# Substitutions in a nanobody against a PTS sugar transporter subunit IIA

The starting design is a nanobody that sets its CDR2 and CDR3 loops against a largely helical face of PTS sugar transporter subunit IIA, from an Aerophobetes bacterium.

Target sequence: MVRFSEILGKDCINLNLKSKKKKDTIRELVDLIYKAGKIKDPQKVEKELIEREKIGTTGIGGGIAVPHIMTKEISGTVMAFGRKKEGLDFDAIDGEPVKLIFLLIGPKGEEATHLRLLCRLSRFLHDTQFKKALTEAKREEDVIEAFKKKEEEEG

Starting nanobody: QVKLQESGGGLVQPGGSLRLSCASSVPLDDLVKMGWYRQAPGKQRELVAGILTEVMIEYADSVKGRFTISRDDAKNTVFLQMNSLTTEDTAVYYCNAERLRGDTVEEYWGQGTQVTVSS

In silico complex, binder last:
């Protein structure tokens, strides 16, 4: 079973996003995973993510967005986490600013794994203590530990 | 096997409303994703609205703000409320569901229900 704490590295966590709007935020997170060596073609990945957002916003309400795609550009699941405490405009379905952004990229051909991870993340996001831990994290390690703790509680 | 049964289609004037229903033969908690697709004559089938669990909802840009997807777990039913309809919304609307079985995503479709928007 793929665990978030095993795929999310410190180099893919940005606790102080600079961007104010959806497209710039996606670019900022794609640049982060590019600099971490997780992808080779950041422009193509960014374009695919923006095209996916046109199908429907992944700003799911409650201050959360989950931009996600499946692509040929990777061979294993890639994850990033970004935070902006002030909030940013991600066109969320409830019309509210987004503060916590989870980027999830899966390799083509592993659709069941990708879908399972999205469902699991969705369940974690119902937990107010988990969200509070991410909101209050001071270091990237705190984010990884919050995922690890939640994963251990679910088994 | 999962069976999906659509209802609620029909003929409506521009500006009107319809509510589509999709009854599932299994509890909705057994399904990971449900949604509505549509196919207009001569066009490819396209996503209209999808719901992944209760928190991840998506809409096609062309229906955002006019259509609402929802679910009623007690009735094993997913709904599509369609408001401010235009002739561009004329299509057969299909209910779709996905179930996880190991490493496989199983996909199920209803027979479709016709929506016609015409003056």
């Amino acid at each position: 079973m793929v665990r978030f704490s095993e795929i999310l590295g410190k180099d893919c966590i940005n606790l102080n996003l600079k961007s104010k709007k959806k497209k710039d935020t996606i670019r900022e997170l794609v640049d982060l995973i590019y600099k971490a060596g997780k992808i080779k073609d950041p422009q193509k990945v960014e374009k695919e993510l923006i095209e996916r957002e046109k199908i429907g916003t992944t700003g799911i309400g409650g201050g959360i967005a989950v931009p996600h795609i499946m692509t040929k550009e990777i061979s294993g699941t890639v994850m990033a986490f970004g935070r902006k405490k002030e909030g940013l405009d991600f066109d969320a379905i409830d019309g509210e600013p987004v503060k916590l952004i989870f980027l999830l990229i899966g390799p083509k051909g592993e659709e069941a794994t990708h879908l399972r991870l999205l469902c699991r993340l969705s369940r974690f996001l119902h937990d107010t203590q988990f969200k509070k831990a991410l909101t209050e994290a001071k270091r990237e390690e705190d984010v990884i530990e919050a995922f690890k703790k939640k994963e251990e509680e679910e088994g | 096997q999962v069976k999906l049964q659509e209802s609620g289609g029909g003929l409506v004037q521009p500006g009107g409303s319809l509510r589509l229903s999709c009854a599932s033969s299994v509890p909705l908690d057994d399904l990971v994703k449900m949604g509505w697709y549509r196919q207009a004559p001569g066009k490819q089938r396209e996503l209209v609205a999808g719901i992944l669990t209760e928190v991840m909802i998506e809409y096609a840009d062309s229906v955002k703000g006019r259509f609402t997807i929802s679910r009623d777990d007690a009735k094993n039913t997913v709904f599509l409320q369609m408001n401010s309809l235009t002739t561009e919304d004329t299509a057969v609307y299909y209910c779709n569901a996905e179930r996880l079985r190991g490493d496989t995503v199983e996909e199920y479709w209803g027979q479709g229900t016709q929506v016609t928007v015409s003056s």

Residues are numbered sequentially along each chain, without an antibody scheme. The binder's V32 (CDR1), L52 and T53 (CDR2), and L100 and V105 (CDR3) line the target helix bearing L115, L118 and C119. Binder M56 reaches target I60 and V66, while binder E58 and K64 form salt bridges with target R52 and D91.

All structures here are models, and every binding effect is computed from them rather than measured. Each variant is built on and compared with the incumbent, the best design so far. Substituted positions always belong to the binder.

## L to I at position 31, E to G at position 98

L31 in CDR1 makes no stable target contact, and E98 in CDR3 grazes target L115. Predicted binding is much weaker, so the starting design stays. The variant yields no reliable pose. Glycine may loosen the base of CDR3, but either substitution could be responsible.

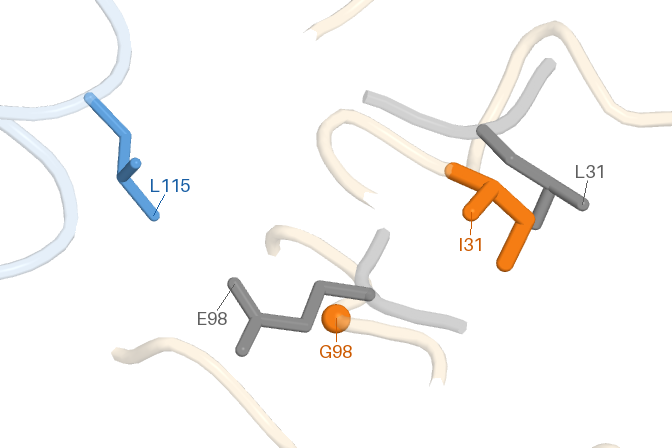
Positions 98 (E to G) and 31 (L to I) with target L115, showing old side chains in gray, new ones in orange and target residues in blue. In every panel, a dashed line is a polar contact in that particular model; the description keeps to bonds found in a majority of the models.

## L to Y at position 52, T to V at position 53

L52 rests against target L118 and C119, while T53 contacts C119 and hydrogen-bonds to S122. The variant comes out behind in the prediction and is dropped. Y52 lies against target L115 instead, and V53 keeps only C119. The bulky ring or the missing hydroxyl could account for the loss.

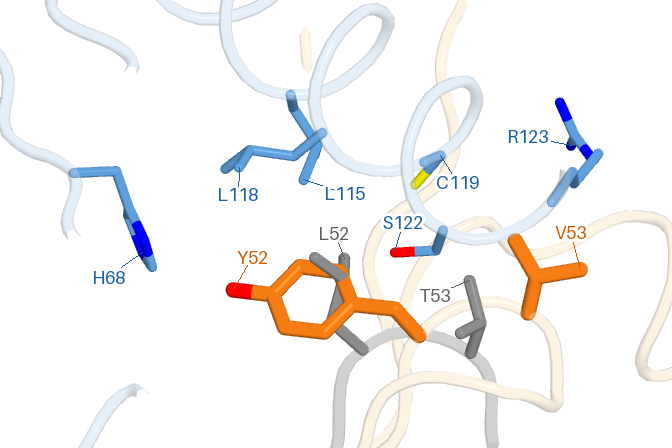
L to Y at 52 and T to V at 53, with target L115, L118, C119 and S122.

## E to G at position 54, M to F at position 56

E54 in CDR2 has no lasting contact, whereas M56 sits against target I60, V66 and L118. This pair is predicted to improve binding greatly and becomes the incumbent.

F56 retains methionine's partners and adds target T58 and H68, suggesting that a broad ring fills this mostly nonpolar site better. G54 makes no stable contact but might help the loop adjust. Binder T53, V55 and E58 gain contacts with target L118, I60 and I55, respectively, while L52 loosens its packing and T53 loses its hydrogen bond.

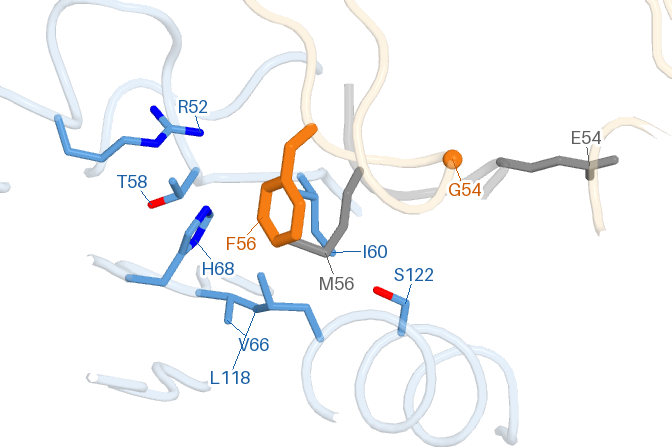
M to F at 56 and E to G at 54, with target T58, I60, V66, H68 and L118.

## Y to A at position 59, E to K at position 98

Y59 in CDR2 shares a backbone-to-backbone hydrogen bond with target I55, and E98 only brushes target L115. Predicted binding is stronger, and both substitutions are carried forward. A59 preserves the backbone bond, while K98 forms a salt bridge with target E111. Placing a positive charge near that acid is the likelier source of the gain, though it is not tested alone.

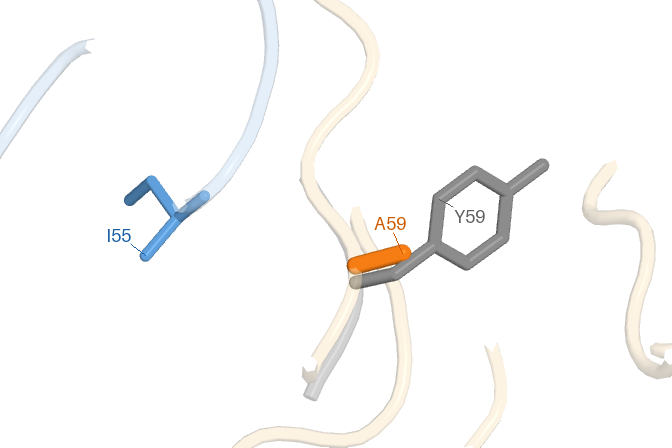
Y to A at 59, beside target I55.

## V to L at position 32, D to Q at position 103

V32 packs against target L115 and C119, and D103 in CDR3 skims target A112. The variant falls far behind in the prediction, leaving the incumbent in place. Both new residues have the same partners as the old, so the contacts do not explain the drop.

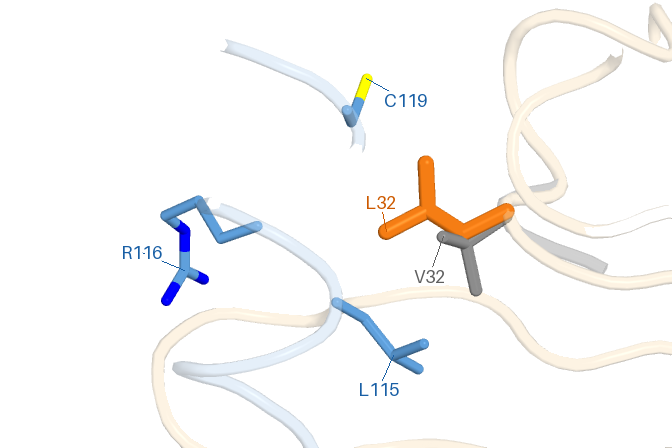
V to L at 32, with target L115, R116 and C119.

## A to Y at position 59, V to K at position 105

A59 holds the backbone bond to target I55, and V105 covers target E111, A112 and L115. The pair is predicted to be highly damaging and is discarded. Y59 keeps its bond. K105 forms a salt bridge with target E111 but abandons A112 and L115, so the new charge pair probably fails to repay the lost nonpolar packing.

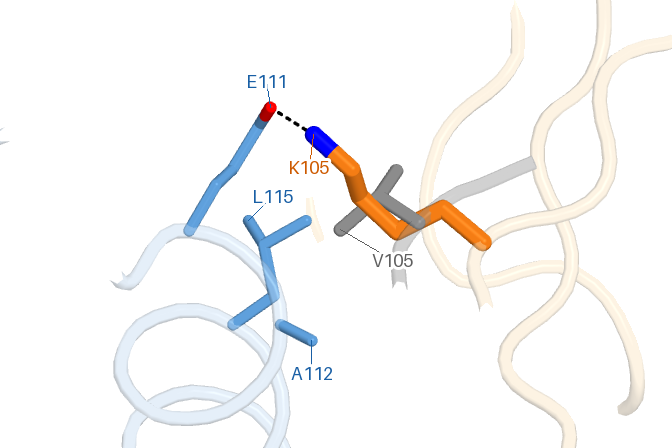
V to K at 105, with target E111, A112 and L115.

## F to Q at position 56, D to E at position 103

F56 fills the site around target I60, V66 and H68, while D103 hardly reaches target A112. Predicted binding is weaker, and the incumbent stands. The pose shifts, with Q56 leaving the site for target I93, although E103 gains a salt bridge to target R116. A polar amide seems a poor replacement for the ring.

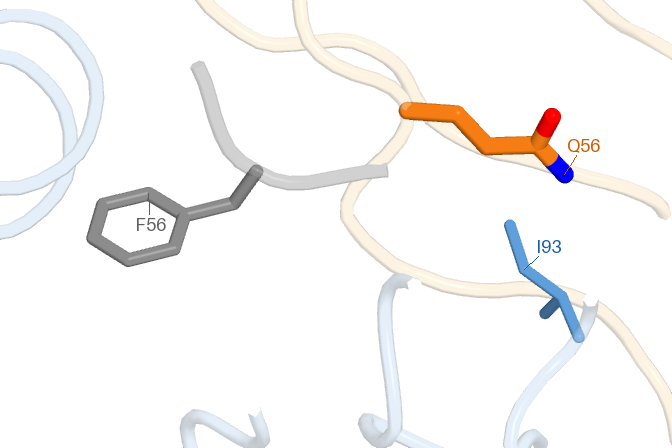
F to Q at 56 with target I93, the old binder overlaid on the new pose.

## L to W at position 52, D to T at position 103

L52 now lightly touches target H68, L115 and L118, and D103 remains marginal at target A112. These substitutions are predicted to impair binding and are not kept. W52 packs against target L115, T103 stays peripheral, and binder E58 loses its salt bridge to target R52. Like tyrosine, tryptophan may be too bulky here.

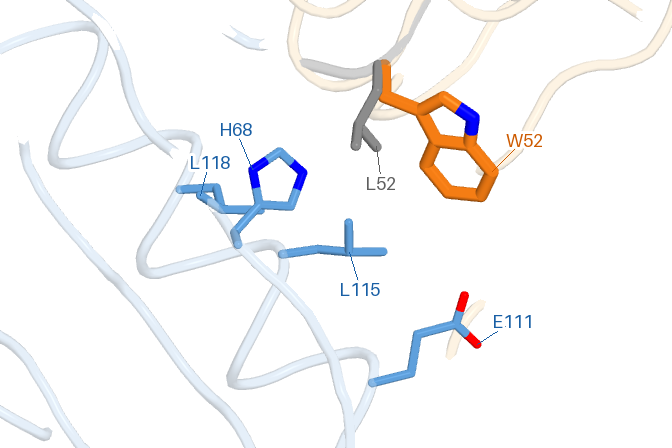
L to W at 52, with target H68, E111, L115 and L118.

## T to R at position 53, V to P at position 55

T53 lies against target L118 and C119, and V55 against target I60 and S122. The prediction puts this variant far behind, so it is set aside. R53 gives up that packing and approaches target R123, where like charges probably repel. P55 retains only target I60 and may also constrain the loop.

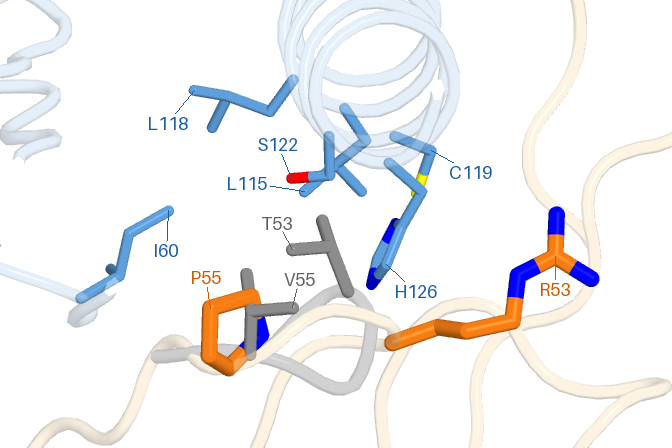
T to R at 53 and V to P at 55, with target I60, L118, C119 and S122.

## L to I at position 52, F to L at position 56

L52 has glancing contacts with target H68, L115 and L118, while F56 is extensively packed. Predicted binding is much weaker, and the incumbent is retained. I52 just brushes target L118, and L56 holds only target I60, which binder V55 no longer packs against. Hydrophobicity alone appears insufficient at 56.

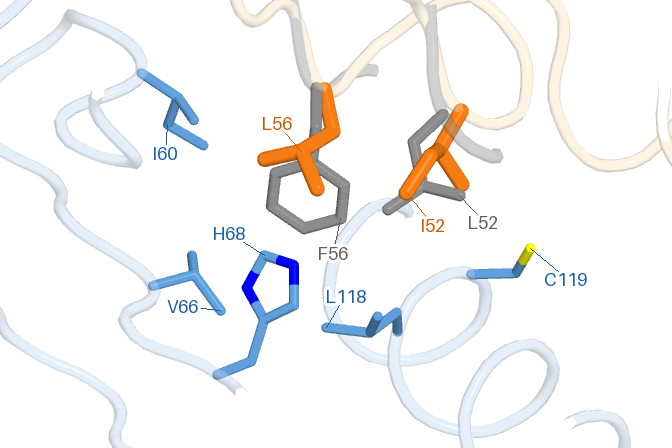
F to L at 56 and L to I at 52, with target I60, V66, H68 and L118 and the old binder overlaid on the new pose.

## L to V at position 52, V to T at position 55

L52 sits loosely by the target helix, and V55 contacts target I60 and S122. The pair is predicted to be tolerated, with no clear gain, so the incumbent stays. V52 grazes target L115. T55, shaped much like valine, keeps target I60 and hydrogen-bonds to S122, which may suit this partly polar spot equally well.

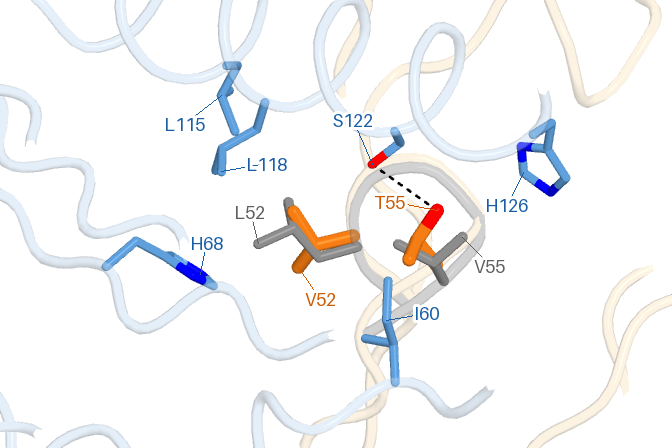
V to T at 55 and L to V at 52, with target I60, L115 and S122.

## E to L at position 58, A to I at position 59

E58 pairs with target R52 and rests on target I55, whose backbone bonds to A59. The variant comes out level in the prediction and is not adopted. L58 keeps the packing without the salt bridge, and I59 keeps the backbone bond. The charge pair therefore looks dispensable.

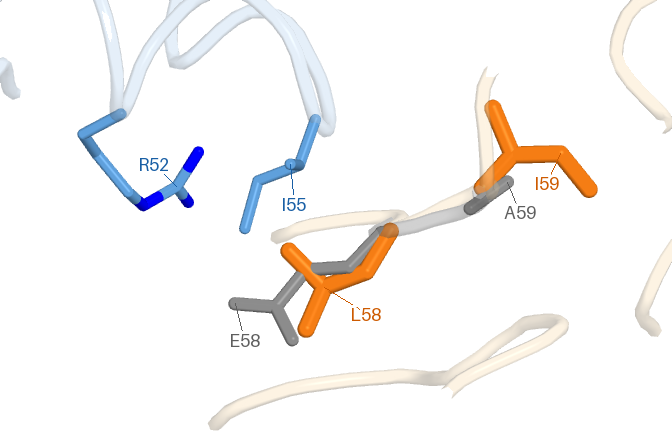
E to L at 58 and A to I at 59, with target R52 and I55.

## T to V at position 53, E to L at position 58

T53 contacts target L118 and C119, and E58 engages target R52 and I55. This combination comes out ahead in the prediction and becomes the incumbent. V53 and L58 preserve the packing, without the salt bridge.

Since threonine had already lost its bond to target S122, valine plausibly suits its nonpolar neighbors better. Valine fared differently alongside Y52, when that bond was still present, so context appears to matter.

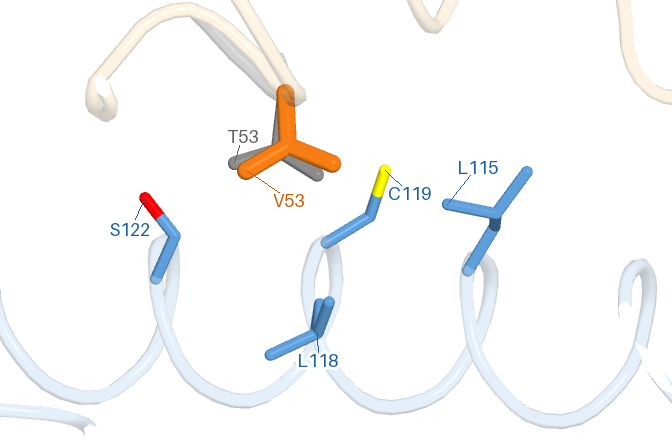
T to V at 53, with target L115, L118, C119 and S122.

## L to G at position 52, V to I at position 105

L52 skims target H68 and L115, while V105 packs against target E111, A112 and L115. The pair is predicted to impair binding severely and is dropped. No dependable pose emerges to show why. Glycine might remove support for CDR2, or isoleucine might crowd the helix.

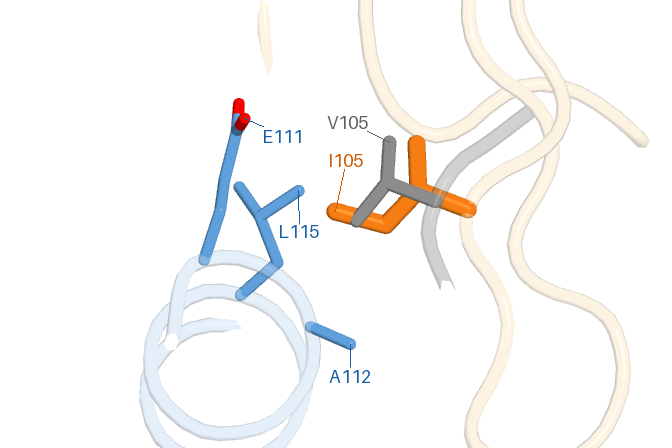
V to I at 105, with target E111, A112 and L115.

## L to F at position 58, D to Y at position 103

L58 leans on target I55, and D103 barely meets target A112. Predicted binding is weaker, so the incumbent remains. Neither ring finds a new partner, and although binder L52 packs more closely against target L115, the contacts offer no clear cause.

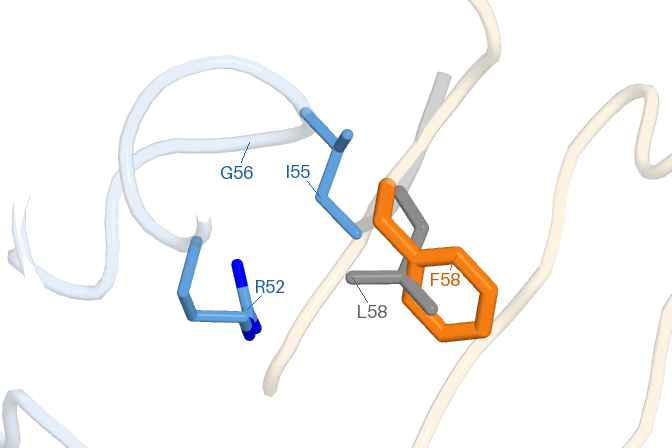
L to F at 58, with target R52, I55 and G56.

## F to I at position 56, L to I at position 58

F56 spans target T58, I60, V66, H68 and L118, and L58 contacts target I55. The variant finishes behind in the prediction and is not kept. I58 preserves its contact, but I56 reaches only target V66, again suggesting that smaller side chains underfill this site.

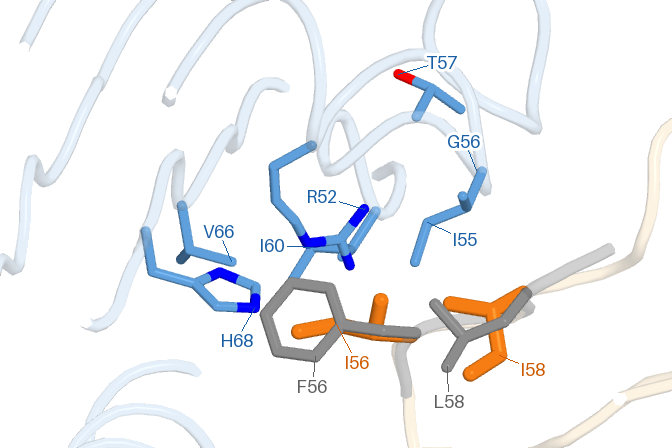
F to I at 56 and L to I at 58, with target I55, I60, V66 and H68.

## V to I at position 32, L to M at position 100

V32 now only grazes target L115 and C119, while L100 rests on target A112, L115 and R116. The substitutions are predicted to be damaging, and the incumbent holds. I32 packs more closely and M100 keeps leucine's partners, leaving the loss unexplained by contacts.

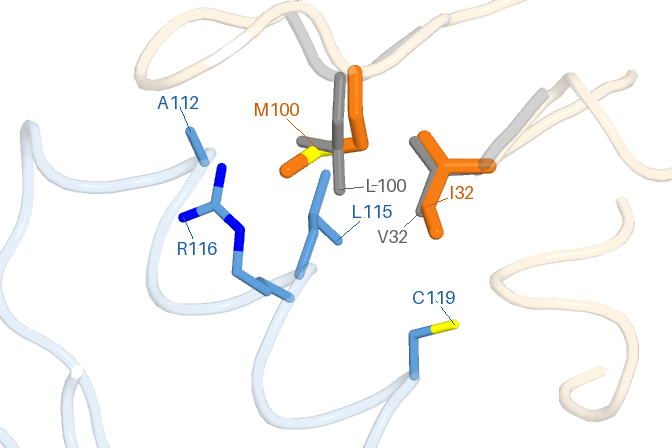
L to M at 100 and V to I at 32, with target A112, L115, R116 and C119.

## K to P at position 98, G to Q at position 102

K98 pairs with target E111, and the backbone of G102 hydrogen-bonds to target R116. Predicted binding is far weaker, and the variant is discarded. Its pose is too uncertain to interpret. Proline removes the charge, and either substitution could distort CDR3.

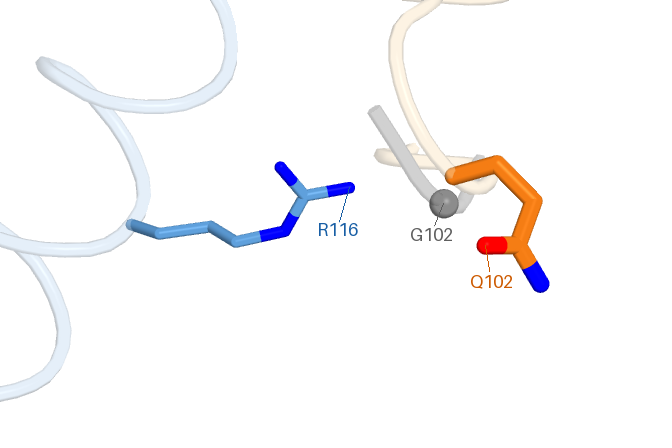
G to Q at 102, beside target R116.

## The final design

The best design overall carries V53, G54, F56, L58, A59 and K98. Its predicted binding is much stronger than the starting design's, and its interface is modelled with confidence.

Final nanobody: QVKLQESGGGLVQPGGSLRLSCASSVPLDDLVKMGWYRQAPGKQRELVAGILVGVFILAADSVKGRFTISRDDAKNTVFLQMNSLTTEDTAVYYCNAKRLRGDTVEEYWGQGTQVTVSS

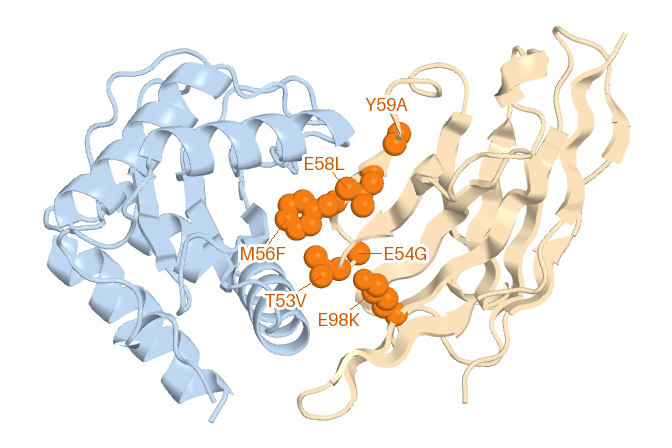
The final complex, with the target in pale blue, the binder in pale orange and side chains that differ from the start as orange spheres.

## What this target wants

In CDR2, the predictions favor phenylalanine at 56, spanning target T58, I60, V66, H68 and L118. Around it they favor valine at 53 against target L118 and C119, valine or threonine at 55 by target I60 and S122, and leucine at 58 against target I55. Position 59 bonds to target I55 through its backbone, so alanine suffices, and framework K64 hydrogen-bonds to the backbone of target K54.

In CDR3, they favor lysine at 98 opposite target E111, glycine at 102 with its backbone bonded to target R116, and nonpolar L100 and V105 over target A112 and L115.

Because substitutions came in pairs, the cautions are inferences. The predictions disfavor smaller or polar residues at 56, aromatics or glycine at 52, positive charge at 53, larger residues at 32, glycine or proline at 98, and trading the packing at 105 for a salt bridge.